Side-chain replacements in a minibinder against a Chloroflexota methyltransferase domain protein

The target was a methyltransferase type 11 domain-containing protein from a Chloroflexota bacterium.

Target sequence: MKINLGCGSDVRSGFVNIDRLPQGKMSQDVYRQGDIRSLDWLAEDGTVDEIIAIDCLEYLPSNEVQPAIANWAQKLVPGGILKILVPDCFVVSQAFYLGQLDLPEFLKIMFGTQENGDNRLSAIDVNTLLAIISDTGLTLILKRYEGVAIYVEASK

Starting binder sequence: MSKAQREAMIKFLKRSIPDLRDQLEDAQNAPDAGSPKTQAKIAQLRQDIAKVKRDLKEVQEQQ

Structure prediction before any mutation:
């Protein structure tokens, strides 16, 4: 099983795509409406090959980020992969300081559009993310900056 | 600026240097590193590192 968390419109073939919003006429084989903070409703521990979380962690309150990652890690098979892409709030601030982002761009990245439930509830930096991954018992495989975002891959 | 504000700025600038160097290394190792877009990003990152180093020196010398 491969899971795409917080997919929005980024529905991926071969994945169970999960978001909190209904997606109308999509099959449950393709899209599942559900809470991404715990996958206990979807999968047993040790059964998931790959979990992707792109631009979804920043929508959780700060105190819910670590428990969510810990739950996702429990779902992975041995050698299973967690992939995360999230804005790095330090790099966002740095880019704003250096004039690479204007104020509207900075606000959109940090807080979302503030429309249609697009409200970002937390800010995460690379040091915090790597600490959570380590404390969860995952092994970091890859860390790479992508614009103002940090991409990580970690294995069980 | 206050002592607390200066200390916070120094901390921010000191952290920015290794972070920008990591971003520069990632751009230089990208599959499209030879593209004009990535070469422009590499040049910008080098300028950004130089600016941060100058700003850090200036803030430290205001003591």

All structures and binding outcomes described here were predicted computationally, not measured.

The first candidate carried Q23M+D26N, both in the binder's first helix. Gln23 had hydrogen-bonded to the target's Gln94 and touched its Tyr145, while Asp26 had rested against the target's Arg144 and hydrogen-bonded to the Tyr145 backbone. It ranked worse than the starting design, which remained the baseline. Met23 only grazed Gln94, Asn26 found no lasting partner, and the binder's Asp22 lost its salt bridge to the target's Lys143. Either replacement could have loosened this polar patch.

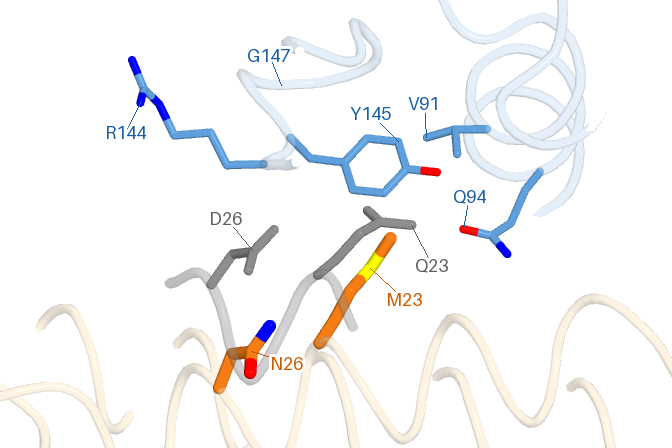
Q23M+D26N near the target's Gln94, Arg144 and Tyr145, with old side chains in gray, new ones in orange and target residues in blue. The close-ups each come from a single predicted structure, whose polar contacts are dashed; the description keeps to bonds found in a majority of the models.

D26N alone changed the aspartate beside the target's Arg144 and Tyr145. Computed binding went down. Asn26 touched Tyr145 but lacked the backbone hydrogen bond, and the binder's Asp22 again lost its salt bridge. Asparagine is about the size of aspartate but neutral, so negative charge probably mattered beside the target's Lys143 and Arg144.

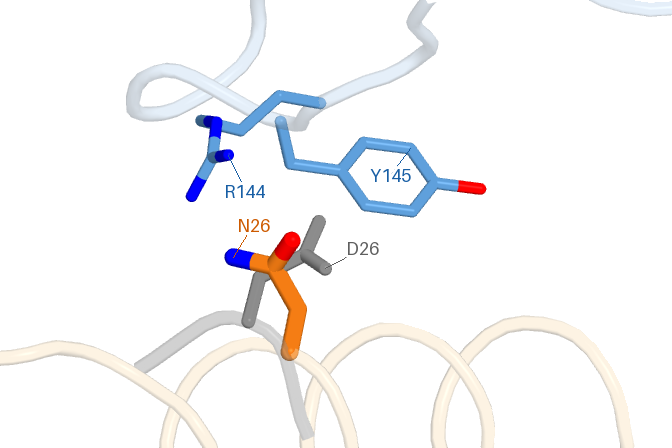
D26N beside the target's Arg144 and Tyr145.

L13M+K41E replaced Leu13, which had leaned on the target's Tyr97, and second-helix Lys41, which had only brushed the target's Gly147. The predicted effect was neutral, and the baseline stayed. Met13 scarcely reached Tyr97 and Glu41 made no stable contact, though the binder's Ser16 and Asp22 gained hydrogen bonds to the target's Gln94 and Tyr145, respectively. Small gains and losses may have cancelled.

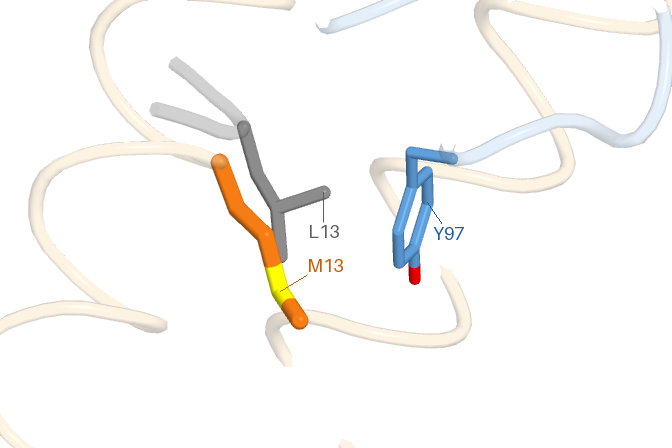
L13M beside the target's Tyr97.

R15Q+Q23M again changed Gln23, along with Arg15, which had lain against the target's Phe90 and formed a salt bridge with its Asp125. This candidate underperformed in silico and could not be placed reliably on the target. Glutamine cannot form that salt bridge, a plausible cost, but Met23 may also have contributed.

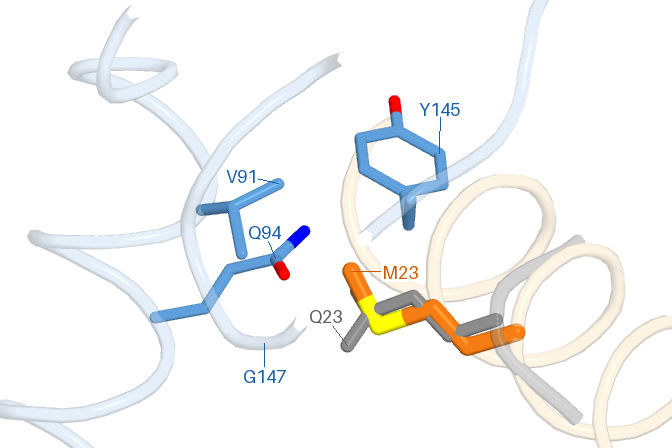
Q23M near the target's Val91, Gln94 and Tyr145.

In F12W+L20Q+K41R, the binder's Phe12 had nestled among Phe90, Ser93, Gln94 and Tyr97 of a target helix, Leu20 had met the target's Gln94 and Leu98, and Lys41 had been peripheral. The predicted effect was strongly negative. No trustworthy binding arrangement emerged. Tryptophan may have been too bulky, or glutamine too polar for a leucine's place.

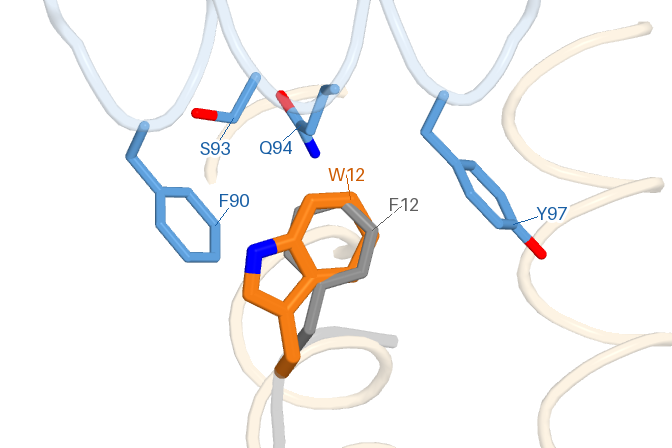
F12W among the target's Phe90, Ser93, Gln94 and Tyr97.

D55V replaced a second-helix aspartate that had hydrogen-bonded to the target's Tyr97. Computed binding fell sharply, and the binder's placement became uncertain. Valine's side chain cannot hydrogen-bond and is less suited to helices. This single replacement suggested that a small polar contact could be an important anchor.

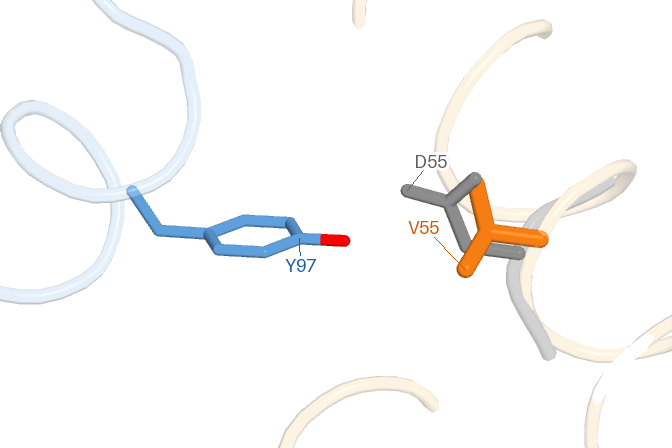
D55V beside the target's Tyr97.

D19Y+Q23M+R46K changed Asp19, which had touched the target's Phe90, Gln23, the partner of its Gln94 and Tyr145, and Arg46, which had no regular target contact. The candidate outperformed the baseline in silico and took its place. Tyr19 spread across the target's Phe90, Val91, Val126 and Tyr145, Met23 settled against Val91 and Tyr145, and Lys46 stayed out of the interface. Covering this hydrophobic surface probably helped. Met23 had appeared in poorer candidates, so it may have needed Tyr19 nearby, but neither was tested alone.

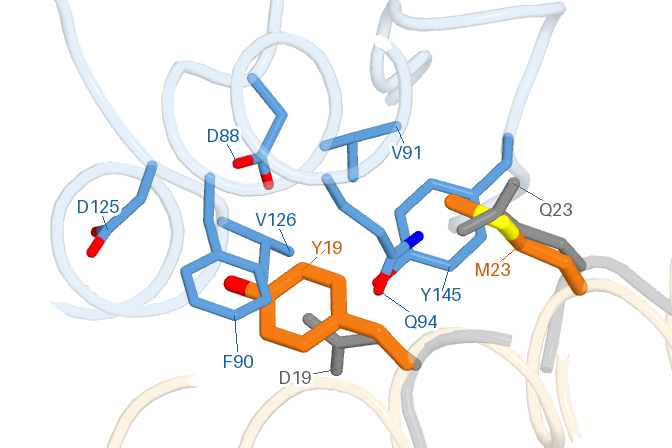
D19Y+Q23M near the target's Phe90, Val91, Val126 and Tyr145.

L13K+D22N+D26E altered the binder residues touching the target's Tyr97 (Leu13), Tyr145 (Asp22), and Arg144 and the Tyr145 backbone (Asp26). It ranked far worse. Glu26 kept the backbone hydrogen bond but left Arg144, Asn22 only skimmed Lys143 and Tyr145, and Lys13 hardly met Tyr97. Lost charge, extra length or lost hydrophobic contact could each have been responsible.

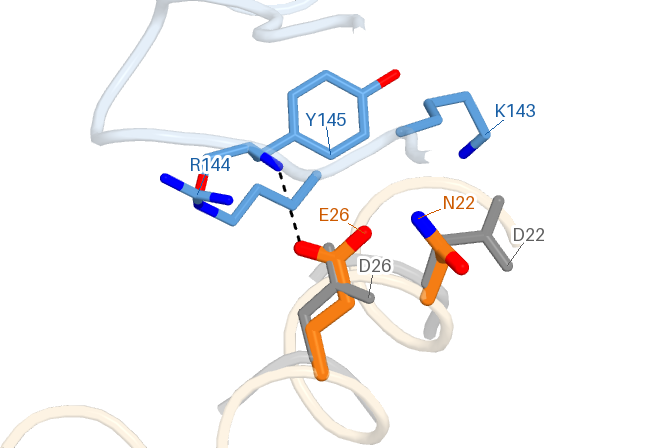
D26E+D22N near the target's Lys143, Arg144 and Tyr145.

S16A trimmed a binder serine that, in the current baseline, touched the target's Phe90 and hydrogen-bonded to its Gln94. Computed binding went up, and the replacement was kept. Ala16 still met Phe90, while the binder's Met9 gained contact with the target's Tyr97, Tyr19 reached its Asp88, and Asp22 hydrogen-bonded to its Tyr145. Alanine favors helices and suits an aromatic neighbor, which apparently outweighed the lost hydrogen bond.

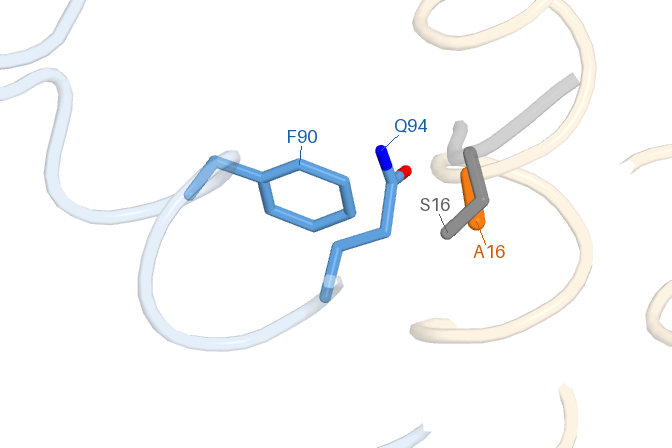
S16A beside the target's Phe90 and Gln94.

D48T+K51F+D55I reworked the binder's second helix. Asp48 and Lys51 had both touched the target's Leu98, with Asp48 also hydrogen-bonding to its Gln100 and Asp55 to its Tyr97. The candidate underperformed badly in silico, with no dependable placement. A hydrophobic residue at position 55 may again have been the problem, although the other replacements could have added to it.

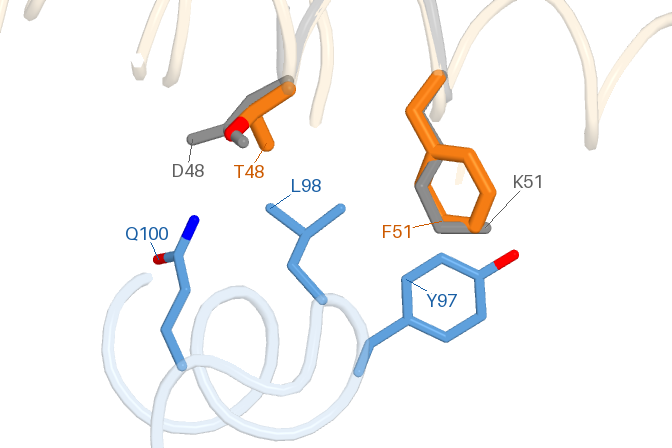
D48T+K51F near the target's Tyr97, Leu98 and Gln100, with the variant laid onto the earlier design's pose.

Q5E+E25D+D26N changed the binder's Gln5 and Glu25, neither in steady contact with the target, and Asp26, which engaged the target's Arg144 and Tyr145. The predicted effect was heavily negative. None of the new residues held the target, and the binder's Tyr19 and Asp22 lost their recent gains. Given its earlier result alone, D26N was the likeliest cause.

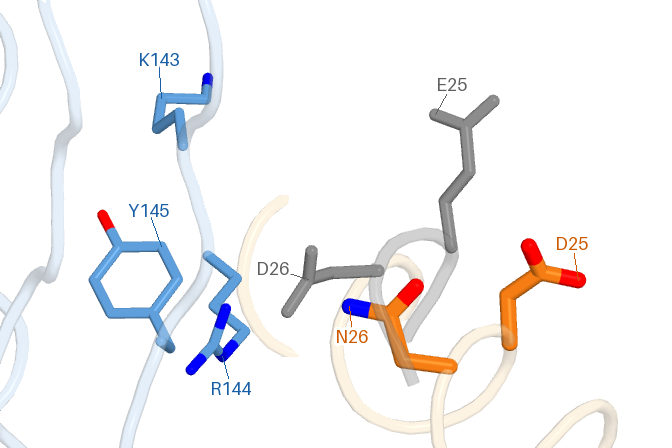
D26N+E25D near the target's Lys143, Arg144 and Tyr145.

F12H+D48F+K51P replaced Phe12, seated between the target's Phe90 and Tyr97, Asp48, beside its Leu98 and Gln100, and Lys51, also against Leu98. It ranked much worse, and its position on the target was unresolved. Histidine is more polar than phenylalanine, Phe48 could not supply aspartate's hydrogen bond, and proline disrupts helices, so there were several possible causes.

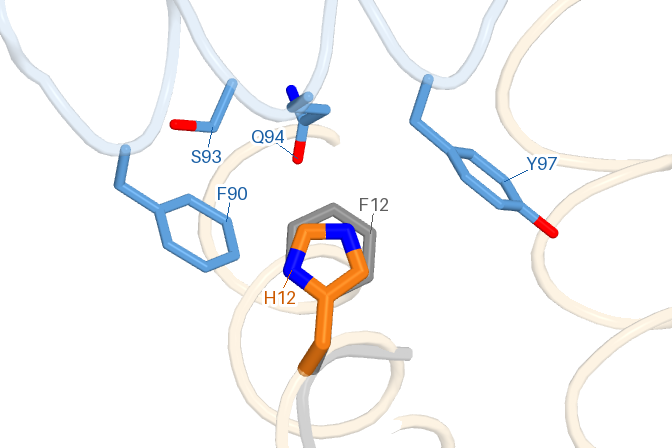
F12H near the target's Phe90, Ser93, Gln94 and Tyr97, with the variant laid onto the earlier design's pose.

In M9F+Y19P+L20I, the binder's Met9 had touched the target's Tyr97 and Leu20 its Gln94, while Tyr19 had covered Phe90, Val91 and Val126 and hydrogen-bonded to Asp88. Computed binding dropped steeply. Phe9 and Ile20 kept those partners, but Pro19 reached only Val91 and Tyr145, and the binder's Phe12 slipped from the target's Ser93 and Gln94. Exchanging a broad ring for a mid-helix proline probably did most of the harm.

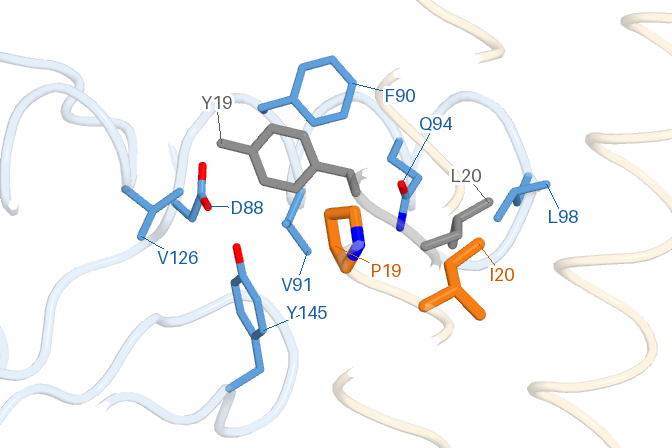
Y19P+L20I near the target's Asp88, Phe90, Val91, Gln94 and Val126.

D26N was then tried alone on the current baseline, where Asp26 still held the target's Arg144 and Tyr145. The candidate ranked far worse. Asn26 had no persistent contact, and the binder's Met9, Tyr19 and Asp22 lost the contacts gained with Ala16. The aspartate seemed to steady the whole helix against the target.

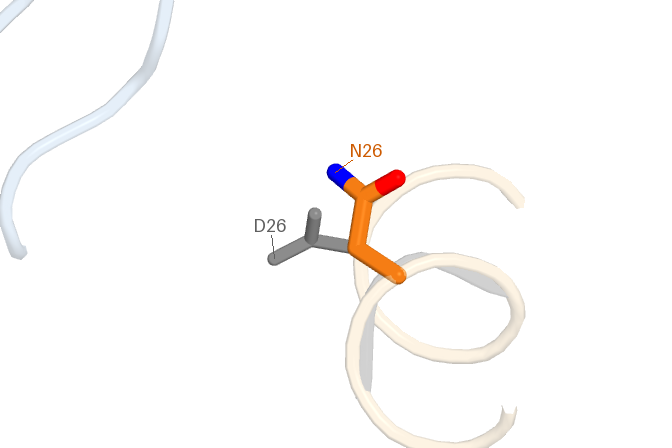
D26N with the old binder laid onto the new pose, where no target residue is close enough to be drawn.

M9L+R54K changed Met9, which had rested on the target's Tyr97, and second-helix Arg54, which had no consistent partner. The predicted effect was positive, making this the new baseline. Leu9 only grazed Tyr97 and Lys54 remained free, so the contacts did not explain the gain.

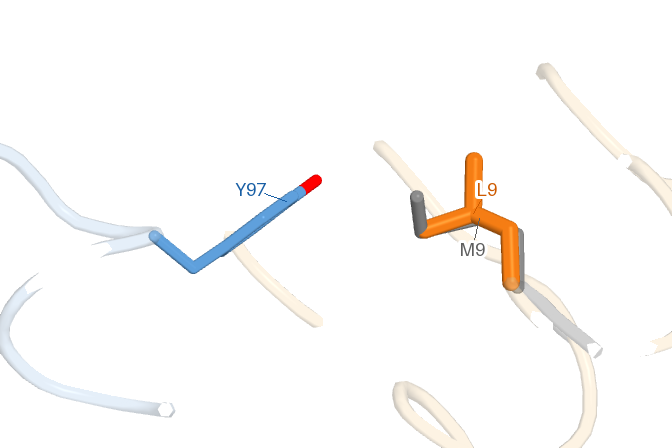
M9L beside the target's Tyr97.

R15N+A16T+K41G replaced Arg15 and Ala16, both against the target's Phe90, with Arg15 also salt-bridged to its Asp125, and Lys41, which had brushed its Tyr145 and Gly147. This candidate underperformed in silico. Asn15 kept Phe90 but lost the salt bridge, Thr16 touched Phe90 and Gln94, and Gly41 made no lasting contact, although the binder's Tyr19 gained a hydrogen bond to the backbone of the target's Val126. The lost charge may have hurt, as may the weaker helix preference of all the new residues.

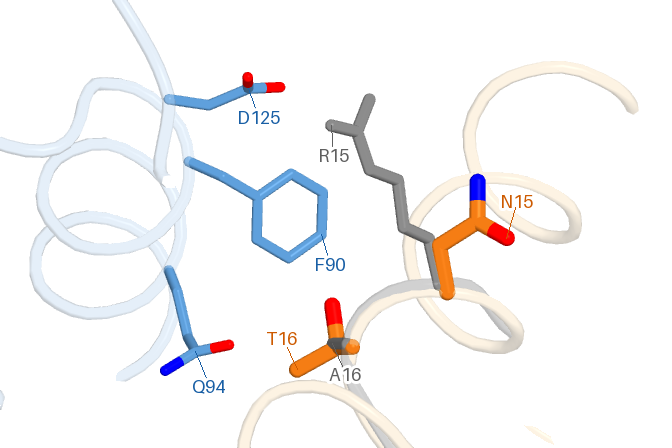
A16T+R15N near the target's Phe90, Gln94 and Asp125.

The best design overall carried M9L+S16A+D19Y+Q23M+R46K+R54K. It ranked far better than the start and had a confidently predicted interface.

Final binder sequence: MSKAQREALIKFLKRAIPYLRDMLEDAQNAPDAGSPKTQAKIAQLKQDIAKVKKDLKEVQEQQ

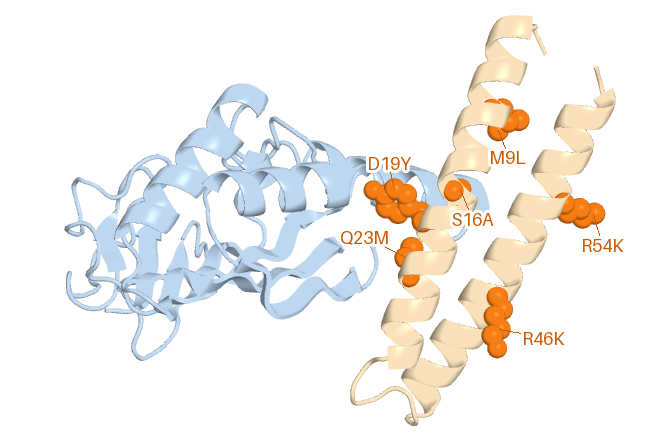
The whole final complex, with the target in pale blue, the binder in pale orange and side chains that differ from the start as orange spheres.

The predictions favor a hydrophobic center on the binder's first helix: Phe12 between the target's Phe90 and Tyr97, a small Ala16 against Phe90, and Tyr19 with Met23 over the surface formed by Phe90, Val91, Val126 and Tyr145. The binder's Leu13 and Leu20 flank this center, against the target's Tyr97 and Gln94.

Around it, they favor charged side chains: binder Arg15 for the target's Asp125, Asp22 for its Lys143, and Asp26 for its Arg144 and Tyr145 backbone. On the second helix, Asp48 and Lys51 meet the target's Leu98, while Asp48 and Asp55 hydrogen-bond to its Gln100 and Tyr97, respectively. Single replacements gave the clearest support to Ala16, Asp26 and Asp55. The predictions argue against neutralizing Asp26 or making position 55 hydrophobic and, less directly, against replacing Phe12, removing Arg15's charge or putting proline within either helix.